Redesigning a minibinder for a universal stress protein

The target is a universal stress protein from Planctomycetia: MKILLAIDGSHCSETAINEVCSRPWPPNTEVEVFTVIHATVPAVYDPFFVGFAIHAELLEEERKIAPQRADAAAKQIREARSDLTVSIKILEGSPKVLIVEEAERWGADLVLIGSHGYGPAKRFLLGSVSHAVVLHAPCSVEVVRNRLTQAATENTER

The starting minibinder: ESYLERLYRVARRVYRRIERELEAVLAAGRNDPASRLMIWILREQAKVARMKMAEIKRQMAQQ

Co-folded model of the target and the binder:
């Protein structure tokens, strides 16, 4: 079985990693830890290209952090599950597009993804990336939710 | 460090760089047209940077 584990370092991604570690899988299951280097800056009136400068610097930081995040996730899975074959792939671009394309290219049987990245969890039950992946992936998609994060958010949002 | 926290820190770093450039141009004390244009541009860039930082803070408060 081929599992594409899409991670972005959010709490929902951590829950997805834990799901891979704790759940029974068929023999000879392969896990690809897949991370997309990407940056987004709020769209406000910007005739002087300040947002472009912020985007470029944030993207450079993401290029340094993404490999570390992928390595940590793969290490966590390998230590918990010696029966799984774990690989890493890192691309730069649009997560919505690249997760779907990688699932097709690699022949994934399942895409495992967190329900949200860093956006407002209460207002949107499914983040924009996971929503696009559910609609367009060539295989089954499992969306993992973080019940502890939802409880903390509810207590904060009175 | 969350993504929005990193975004804010990067935005603040860009803002501080704009402010330092503005301070340096003002300290040079030149009054030619090119210097006046540079001061105006840097002030406008500082305004945009503050607007983006405020928007990021607003998004952080919604988490």
């Amino acid at each position: 079985m081929k599992i594409l584990l899409a991670i972005d370092g959010s709490h929902c991604s951590e829950t997805a990693i834990n799901e891979v570690c704790s759940r029974p899988w068929p023999p000879n299951t392969e896990v690809e830890v897949f991370t997309v280097i990407h940056a987004t800056v709020p769209a406000v009136y910007d005739p002087f290209f300040v947002g472009f400068a912020i985007h470029a610097e944030l993207l450079e930081e993401e290029r340094k952090i993404a490999p570390q995040r992928a390595d940590a996730a793969a290490k966590q899975i390998r230590e918990a599950r010696s029966d799984l074959t774990v690989s890493i792939k890192i691309l730069e671009g649009s997560p919505k597009v690249l997760i779907v394309e990688e699932a097709e290219r690699w022949g994934a049987d399942l895409v495992l993804i967190g329900s949200h990245g860093y956006g407002p969890a209460k207002r949107f039950l499914l983040g924009s990336v996971s929503h696009a992946v559910v609609l367009h992936a060539p295989c089954s998609v499992e969306v993992v939710r973080n019940r502890l994060t939802q409880a903390a958010t509810e207590n904060t949002e009175r | 460090e969350s993504y929005l926290e990193r975004l804010y820190r990067v935005a603040r770093r860009v803002y501080r760089r704009i402010e330092r450039e503005l301070e340096a141009v003002l300290a040079a004390g030149r009054n030619d047209p090119a210097s006046r244009l540079m001061i105006w541009i840097l002030r406008e860039q500082a305004k945009v940077a503050r607007m983006k930082m405020a928007e990021i803070k607003r998004q952080m408060a919604q988490q």

Every structure and binding outcome here comes from computation, and nothing was measured.

Mutant 1. K52Y, in the binder's second helix, greatly strengthens predicted binding. The lysine forms a salt bridge with target D46, hydrogen bonds to the backbone of P42, and lies against V44, G51 and I54. Tyrosine trades those polar links for a hydrogen bond to D46 and adds packing against target V41, P42 and V50, while binder M51 picks up V44. A broad ring probably suits this mostly nonpolar pocket better than a thin, charged chain. This becomes the working design.

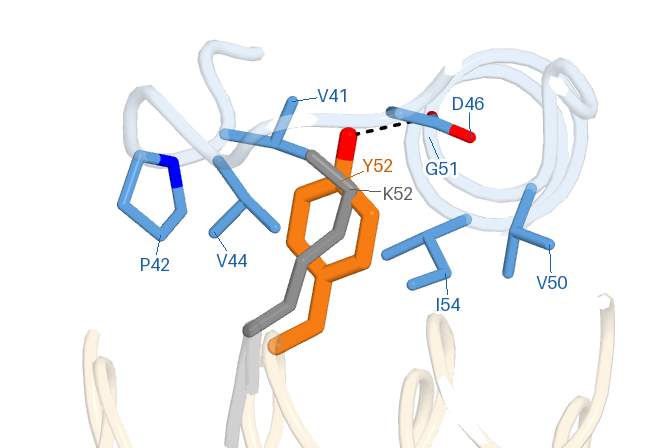
K52Y, with the old side chain in gray, the new one in orange, and target residues including P42, D46 and I54 in blue. Each close-up shows one of several predicted models, with close polar atoms joined by dashes; the text follows the consensus of the predictions, so the two can differ.

Mutant 2. The E55S variant is predicted to bind about as strongly as the working design. One turn along from Y52, the glutamate rests on target P42 and V44 without forming a salt bridge. Serine reaches only P42, which suggests that the V44 contact is worth little from this position. E55 stays.

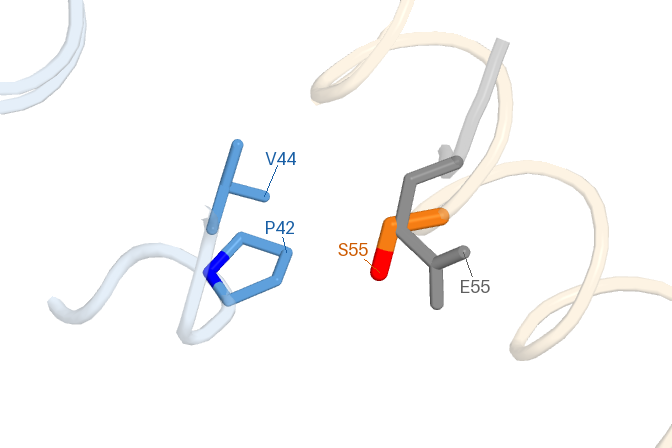
E55S beside target P42 and V44.

Mutant 3. If the binder is given Y3M, A11M, R17Q and V48M, it is expected to bind much less strongly. In the first helix, M3 loses the tyrosine's hydrogen bonds to target T40 and its packing on L58, and Q17 gives up the salt bridge to E57. M11 adds a contact with target P42, while M48 exchanges D46 for F48. The lost polar links are plausible culprits, though the four effects cannot be separated. None is kept.

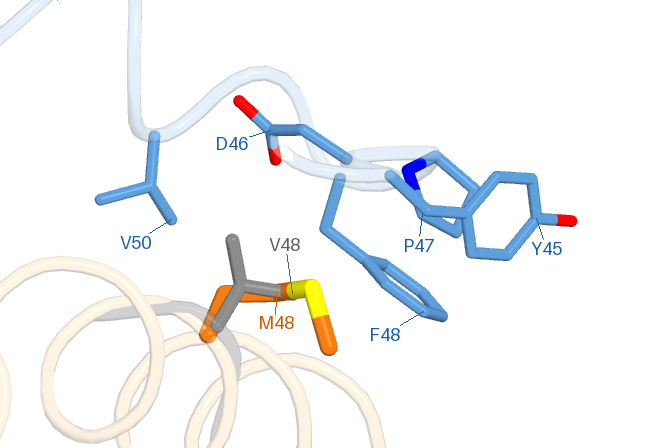
V48M near target D46, F48 and V50.

Mutant 4. Y52Q is a probable impairment in the model. Glutamine still touches target V41, V44 and I54, and it hydrogen bonds to the backbone of P42, but the tyrosine's contacts with D46, V50 and G51 disappear. Binder M51 also lets go of V44. New contacts from binder L7 and Q59 to P42 apparently cannot make up for a less completely filled pocket, so Y52 stays.

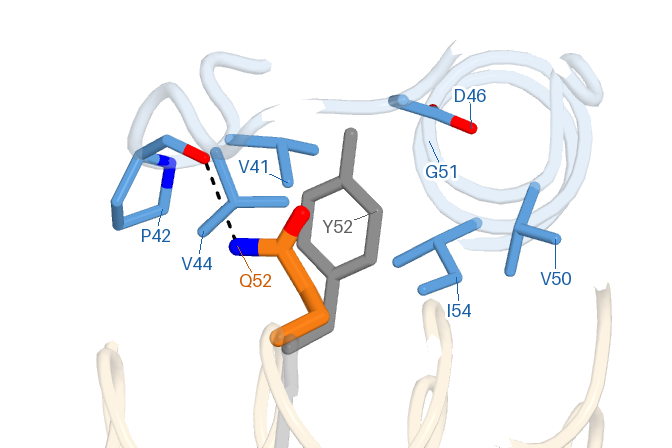
Y52Q among target residues including V41, P42, V44 and I54.

Mutant 5. When L7D, V10T, Y52V and E55M are modeled together, the complex is severely destabilized. The prediction finds no reliable placement for the binder, so there are no new contacts to read. Chemically, the set puts a charge and a hydroxyl where binder L7 and V10 met target L58, and shrinks the ring at 52 to a short branch. Any of these could hurt, and the set is dropped.

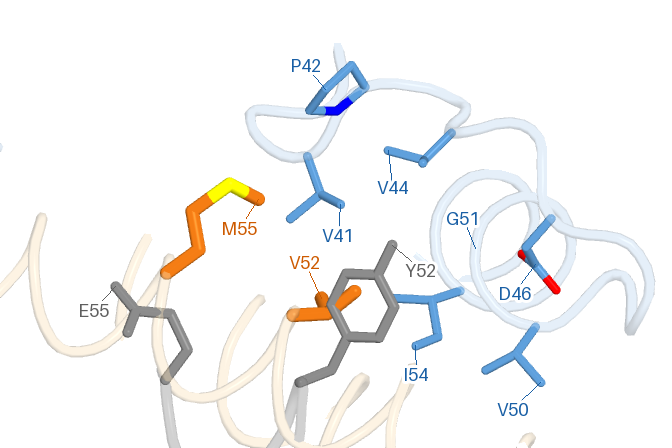
Y52V and E55M, shown with target residues including P42, V44 and D46.

Mutant 6. The combination of L7A, E19M, E21G and E44Q strengthens predicted binding. Alanine still packs against target L58, glutamine keeps the glutamate's contact with F48, and binder positions 19 and 21 make no lasting contact before or after. The contacts therefore do not explain the gain. Removing three negative charges might help near acidic target residues such as D46 and E57, but no single substitution can be credited. All four enter the working design.

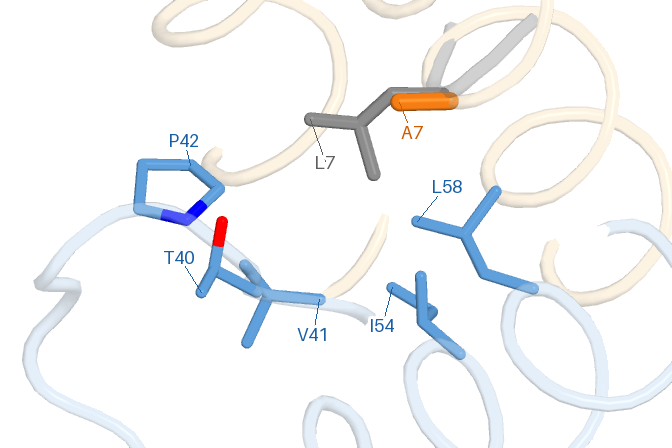
L7A near target P42, I54 and L58.

Mutant 7. It seems from the model that the Y52F variant binds about as strongly as the working design. Phenylalanine lacks the hydroxyl that hydrogen bonds to target D46, yet it packs against all the same residues. This suggests that the tyrosine's value lies mainly in its ring. Y52 is retained.

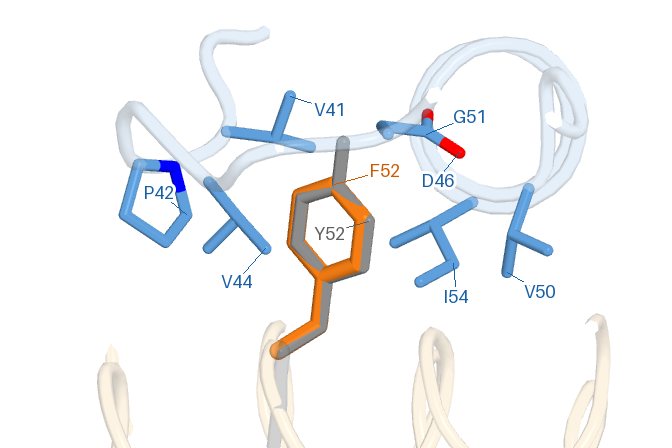
Y52F among target residues including V44, D46, V50 and I54.

Mutant 8. With R13N, V14L, A49I and Y52F, the binder is expected to bind less strongly. N13 loses the arginine's salt bridges to target E57 and E61, and binder R17 loses its own to E57. L14 only grazes A53 and I54, where valine sat snugly. I49 presses more firmly on target V50, while the ring at 52 slips off it. Since Y52F alone is neutral, suspicion falls on the other three substitutions. The working design stands.

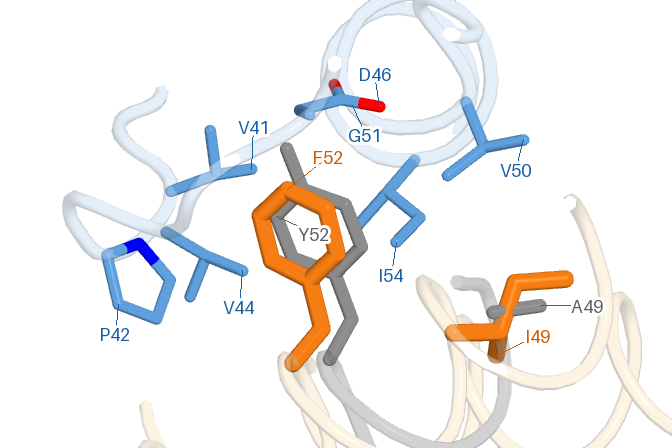
Y52F and A49I near target D46, V50 and I54.

Mutant 9. E55S, now on the background that includes A7 and Q44, is a probable wash in the model. Serine again holds target P42 and releases V44. The glutamate's length and charge look dispensable in both settings, but with nothing gained, E55 remains.

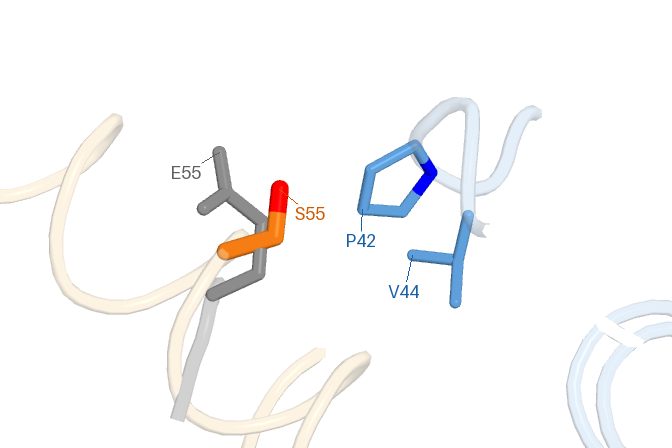
E55S on the updated binder, beside target P42 and V44.

Mutant 10. When A49R is modeled, the complex is strongly destabilized. This second-helix alanine only brushes target V50. Arginine packs against it, but across the binder, V10 loses target I54 and V14 loses A53. A long, charged side chain beside a nonpolar residue may push the binder out of its close fit, so one new contact comes at the expense of others. A49 stays.

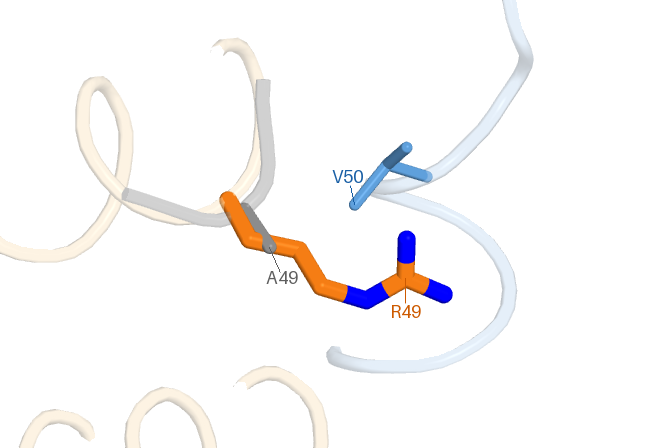
A49R beside target V50.

Mutant 11. Q45M leaves predicted binding essentially unchanged. Methionine lies on target F48 and V50 just as glutamine does, and binder I41 gains a contact with F48. A greasier side chain might seem a natural match for these two residues, but it brings no clear benefit and is not adopted.

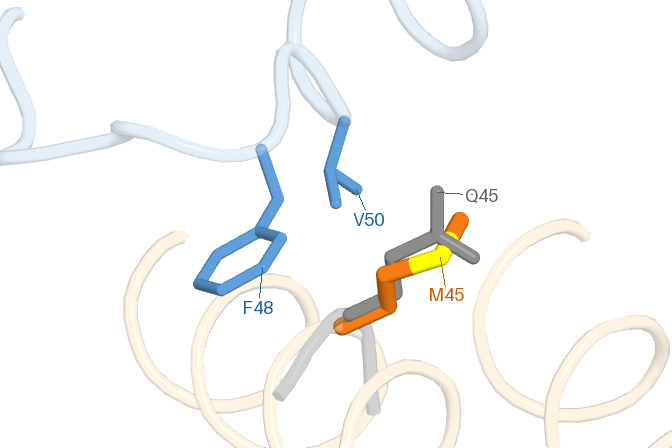
Q45M against target F48 and V50.

Mutant 12. The variant with R6N, A7G, R17K and Y52F is predicted to bind less strongly than the working design. R6 stretches across target L58, E61 and I65 and pairs with E62, although it also sits near the positive R69. N6 and G7 merely skim L58, and binder Y3 loses its hydrogen bond to T40. K17 preserves the E57 salt bridge and F52 preserves the ring's packing, so the likelier cause is a loosened start to the first helix. The set is discarded.

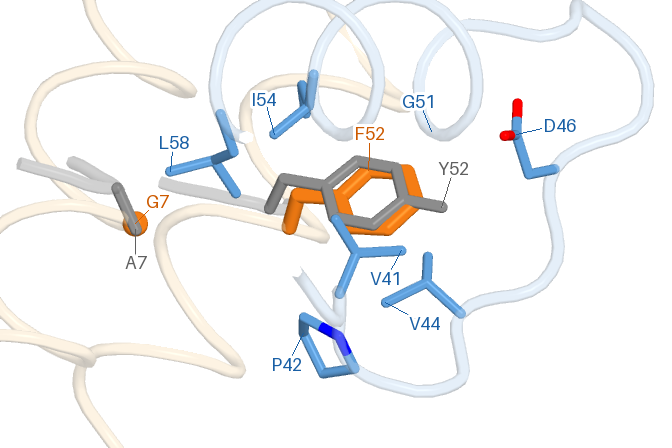
Y52F and A7G with target residues including P42, I54 and L58.

Mutant 13. If the binder carries Y3L, R6H, R17L and V48W, it is expected to bind far less strongly. L3 loses target T40, L58 and Y118. H6 hydrogen bonds to E61 but gives up the E62 salt bridge, and L17 cannot pair with E57. W48 spreads along the target loop from V44 to F48, yet binder M51 and E55 lose V44, and Y52 loses V41. The tryptophan may be crowding its neighbors, though the first-helix losses could matter as much. Nothing carries forward.

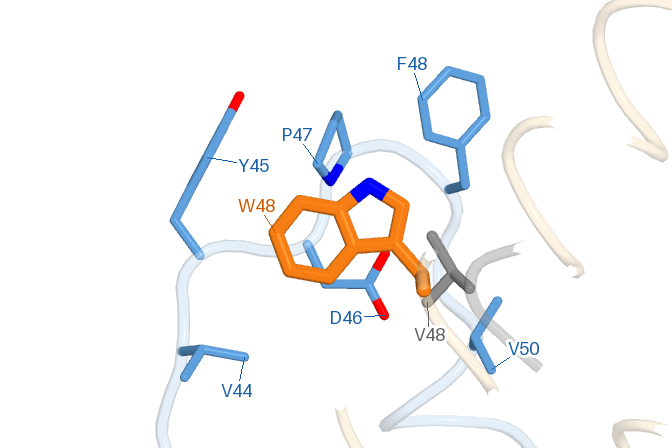
V48W along target V44, Y45, D46, P47, F48 and V50.

Mutant 14. E55A is another probable wash in the model. Like serine, alanine touches target P42 and falls short of V44. With glutamate, serine and alanine all faring alike, this position seems to need neither charge nor hydrogen bonding. The working design keeps E55.

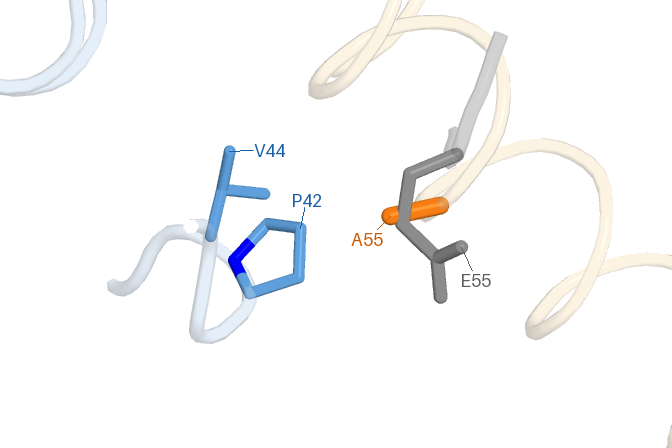
E55A beside target P42 and V44.

Mutant 15. When W40D is modeled, the stability of the complex is about the same. The tryptophan, in the second helix, packs against target F48, whereas aspartate has no persistent partner. Losing an aromatic contact at no apparent cost suggests that this one is peripheral. W40 is left in place.

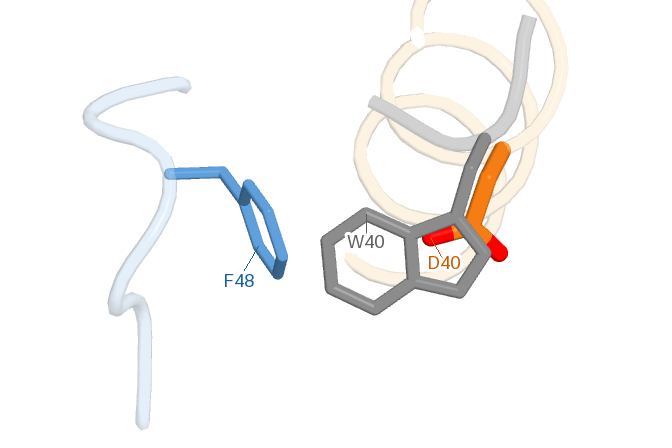
W40D near target F48.

Mutant 16. Together, A7I, A11L, I56A and Q59R greatly weaken predicted binding. I7 adds target P42 to its L58 contact, and L11 stays on I54. In the second helix, A56 loses P42 while R59 settles onto it, and binder Q63 loses its hydrogen bond to the backbone of target Y118. Extra bulk at 11 may hold the surfaces apart, and shrinking I56 removes packing, but neither is tested alone. The working design is unchanged.

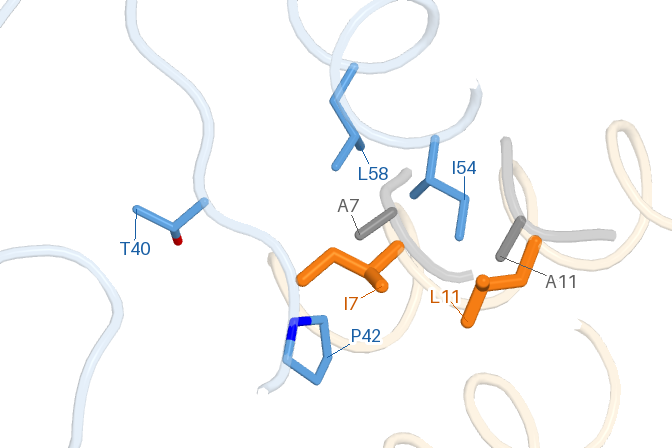
A7I and A11L near target P42, I54 and L58.

Mutant 17. The Y3F, V10W, Y52W and E55H variant appears in the model to bind much less strongly than the working design. F3 packs well but lacks the hydrogen bond to target T40. W10 bonds to E61 and abandons I54, while binder R13 loses both salt bridges. W52 keeps the D46 hydrogen bond, but W52, H55 and binder I56 all lose target P42. The larger rings probably disturb a closely fitted surface, and none is kept.

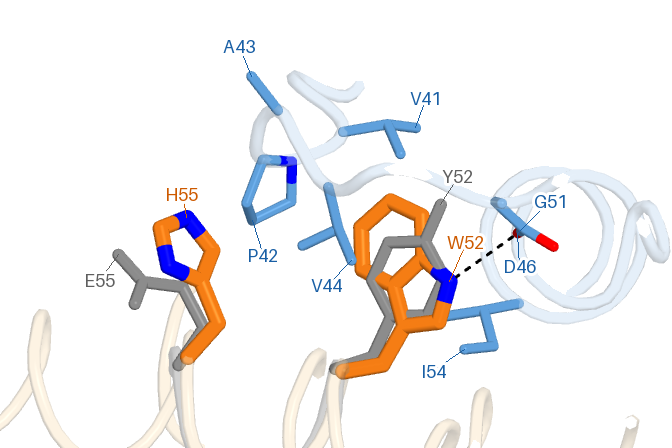
Y52W and E55H near target P42, V44 and D46.

Mutant 18. If the binder is changed by A7V, V48K, I56L and Q63N, it is expected to bind far less strongly. V7 still meets target L58. K48 hydrogen bonds to the backbone of Y45 but forms no salt bridge with D46, and binder Y52 loses its own bond to that aspartate. L56 loses P42, and the shorter N63 misses Y118. The cost may be spread over several sites, and the set is dropped.

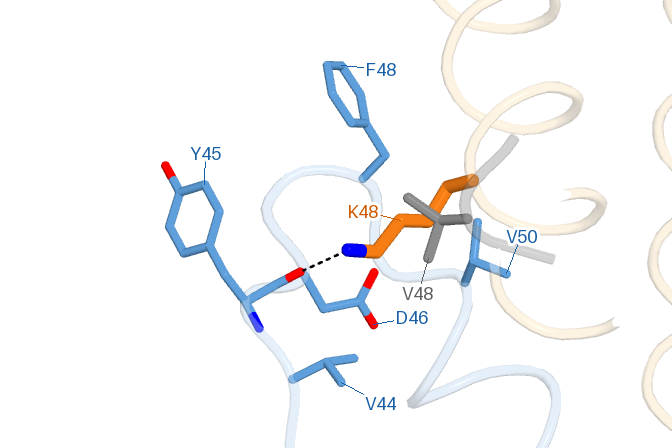
V48K near target Y45, D46 and V50.

The best design overall is mutant 6, which carries K52Y, L7A, E19M, E21G and E44Q and is predicted to bind far better than the start: ESYLERAYRVARRVYRRIMRGLEAVLAAGRNDPASRLMIWILRQQAKVARMYMAEIKRQMAQQ

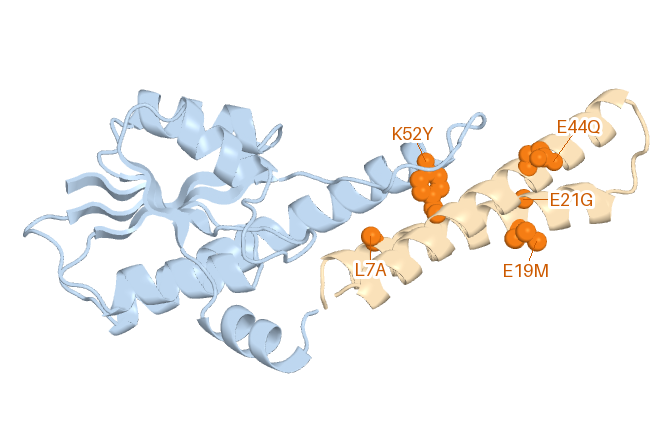
The final complex, with the target in pale blue, the binder in pale orange, and side chains that differ from the start as orange spheres.

What the predictions favor most clearly is a six-membered aromatic ring at binder position 52, filling the pocket formed by target V41, P42, V44, D46, V50, G51 and I54. Tyrosine and phenylalanine both serve, while lysine and glutamine fare worse. Nearby, they favor a small alanine at 49 over arginine. Positions 40, 45 and 55 tolerate the single substitutions tried.

The remaining preferences are less certain, because they come from combined substitutions. The models favor compact nonpolar residues at binder 7, 10, 11 and 14 against target A53, I54 and L58, with V48 on V50 and I56 on P42. They favor long, positive side chains at 6, 13 and 17 facing target E57, E61 and E62, and hydrogen bonds from binder Y3 to T40 and Q63 to Y118. Avoid stripping out these polar links or adding bulk where the fit is already close, since a new contact there often comes with the loss of existing ones.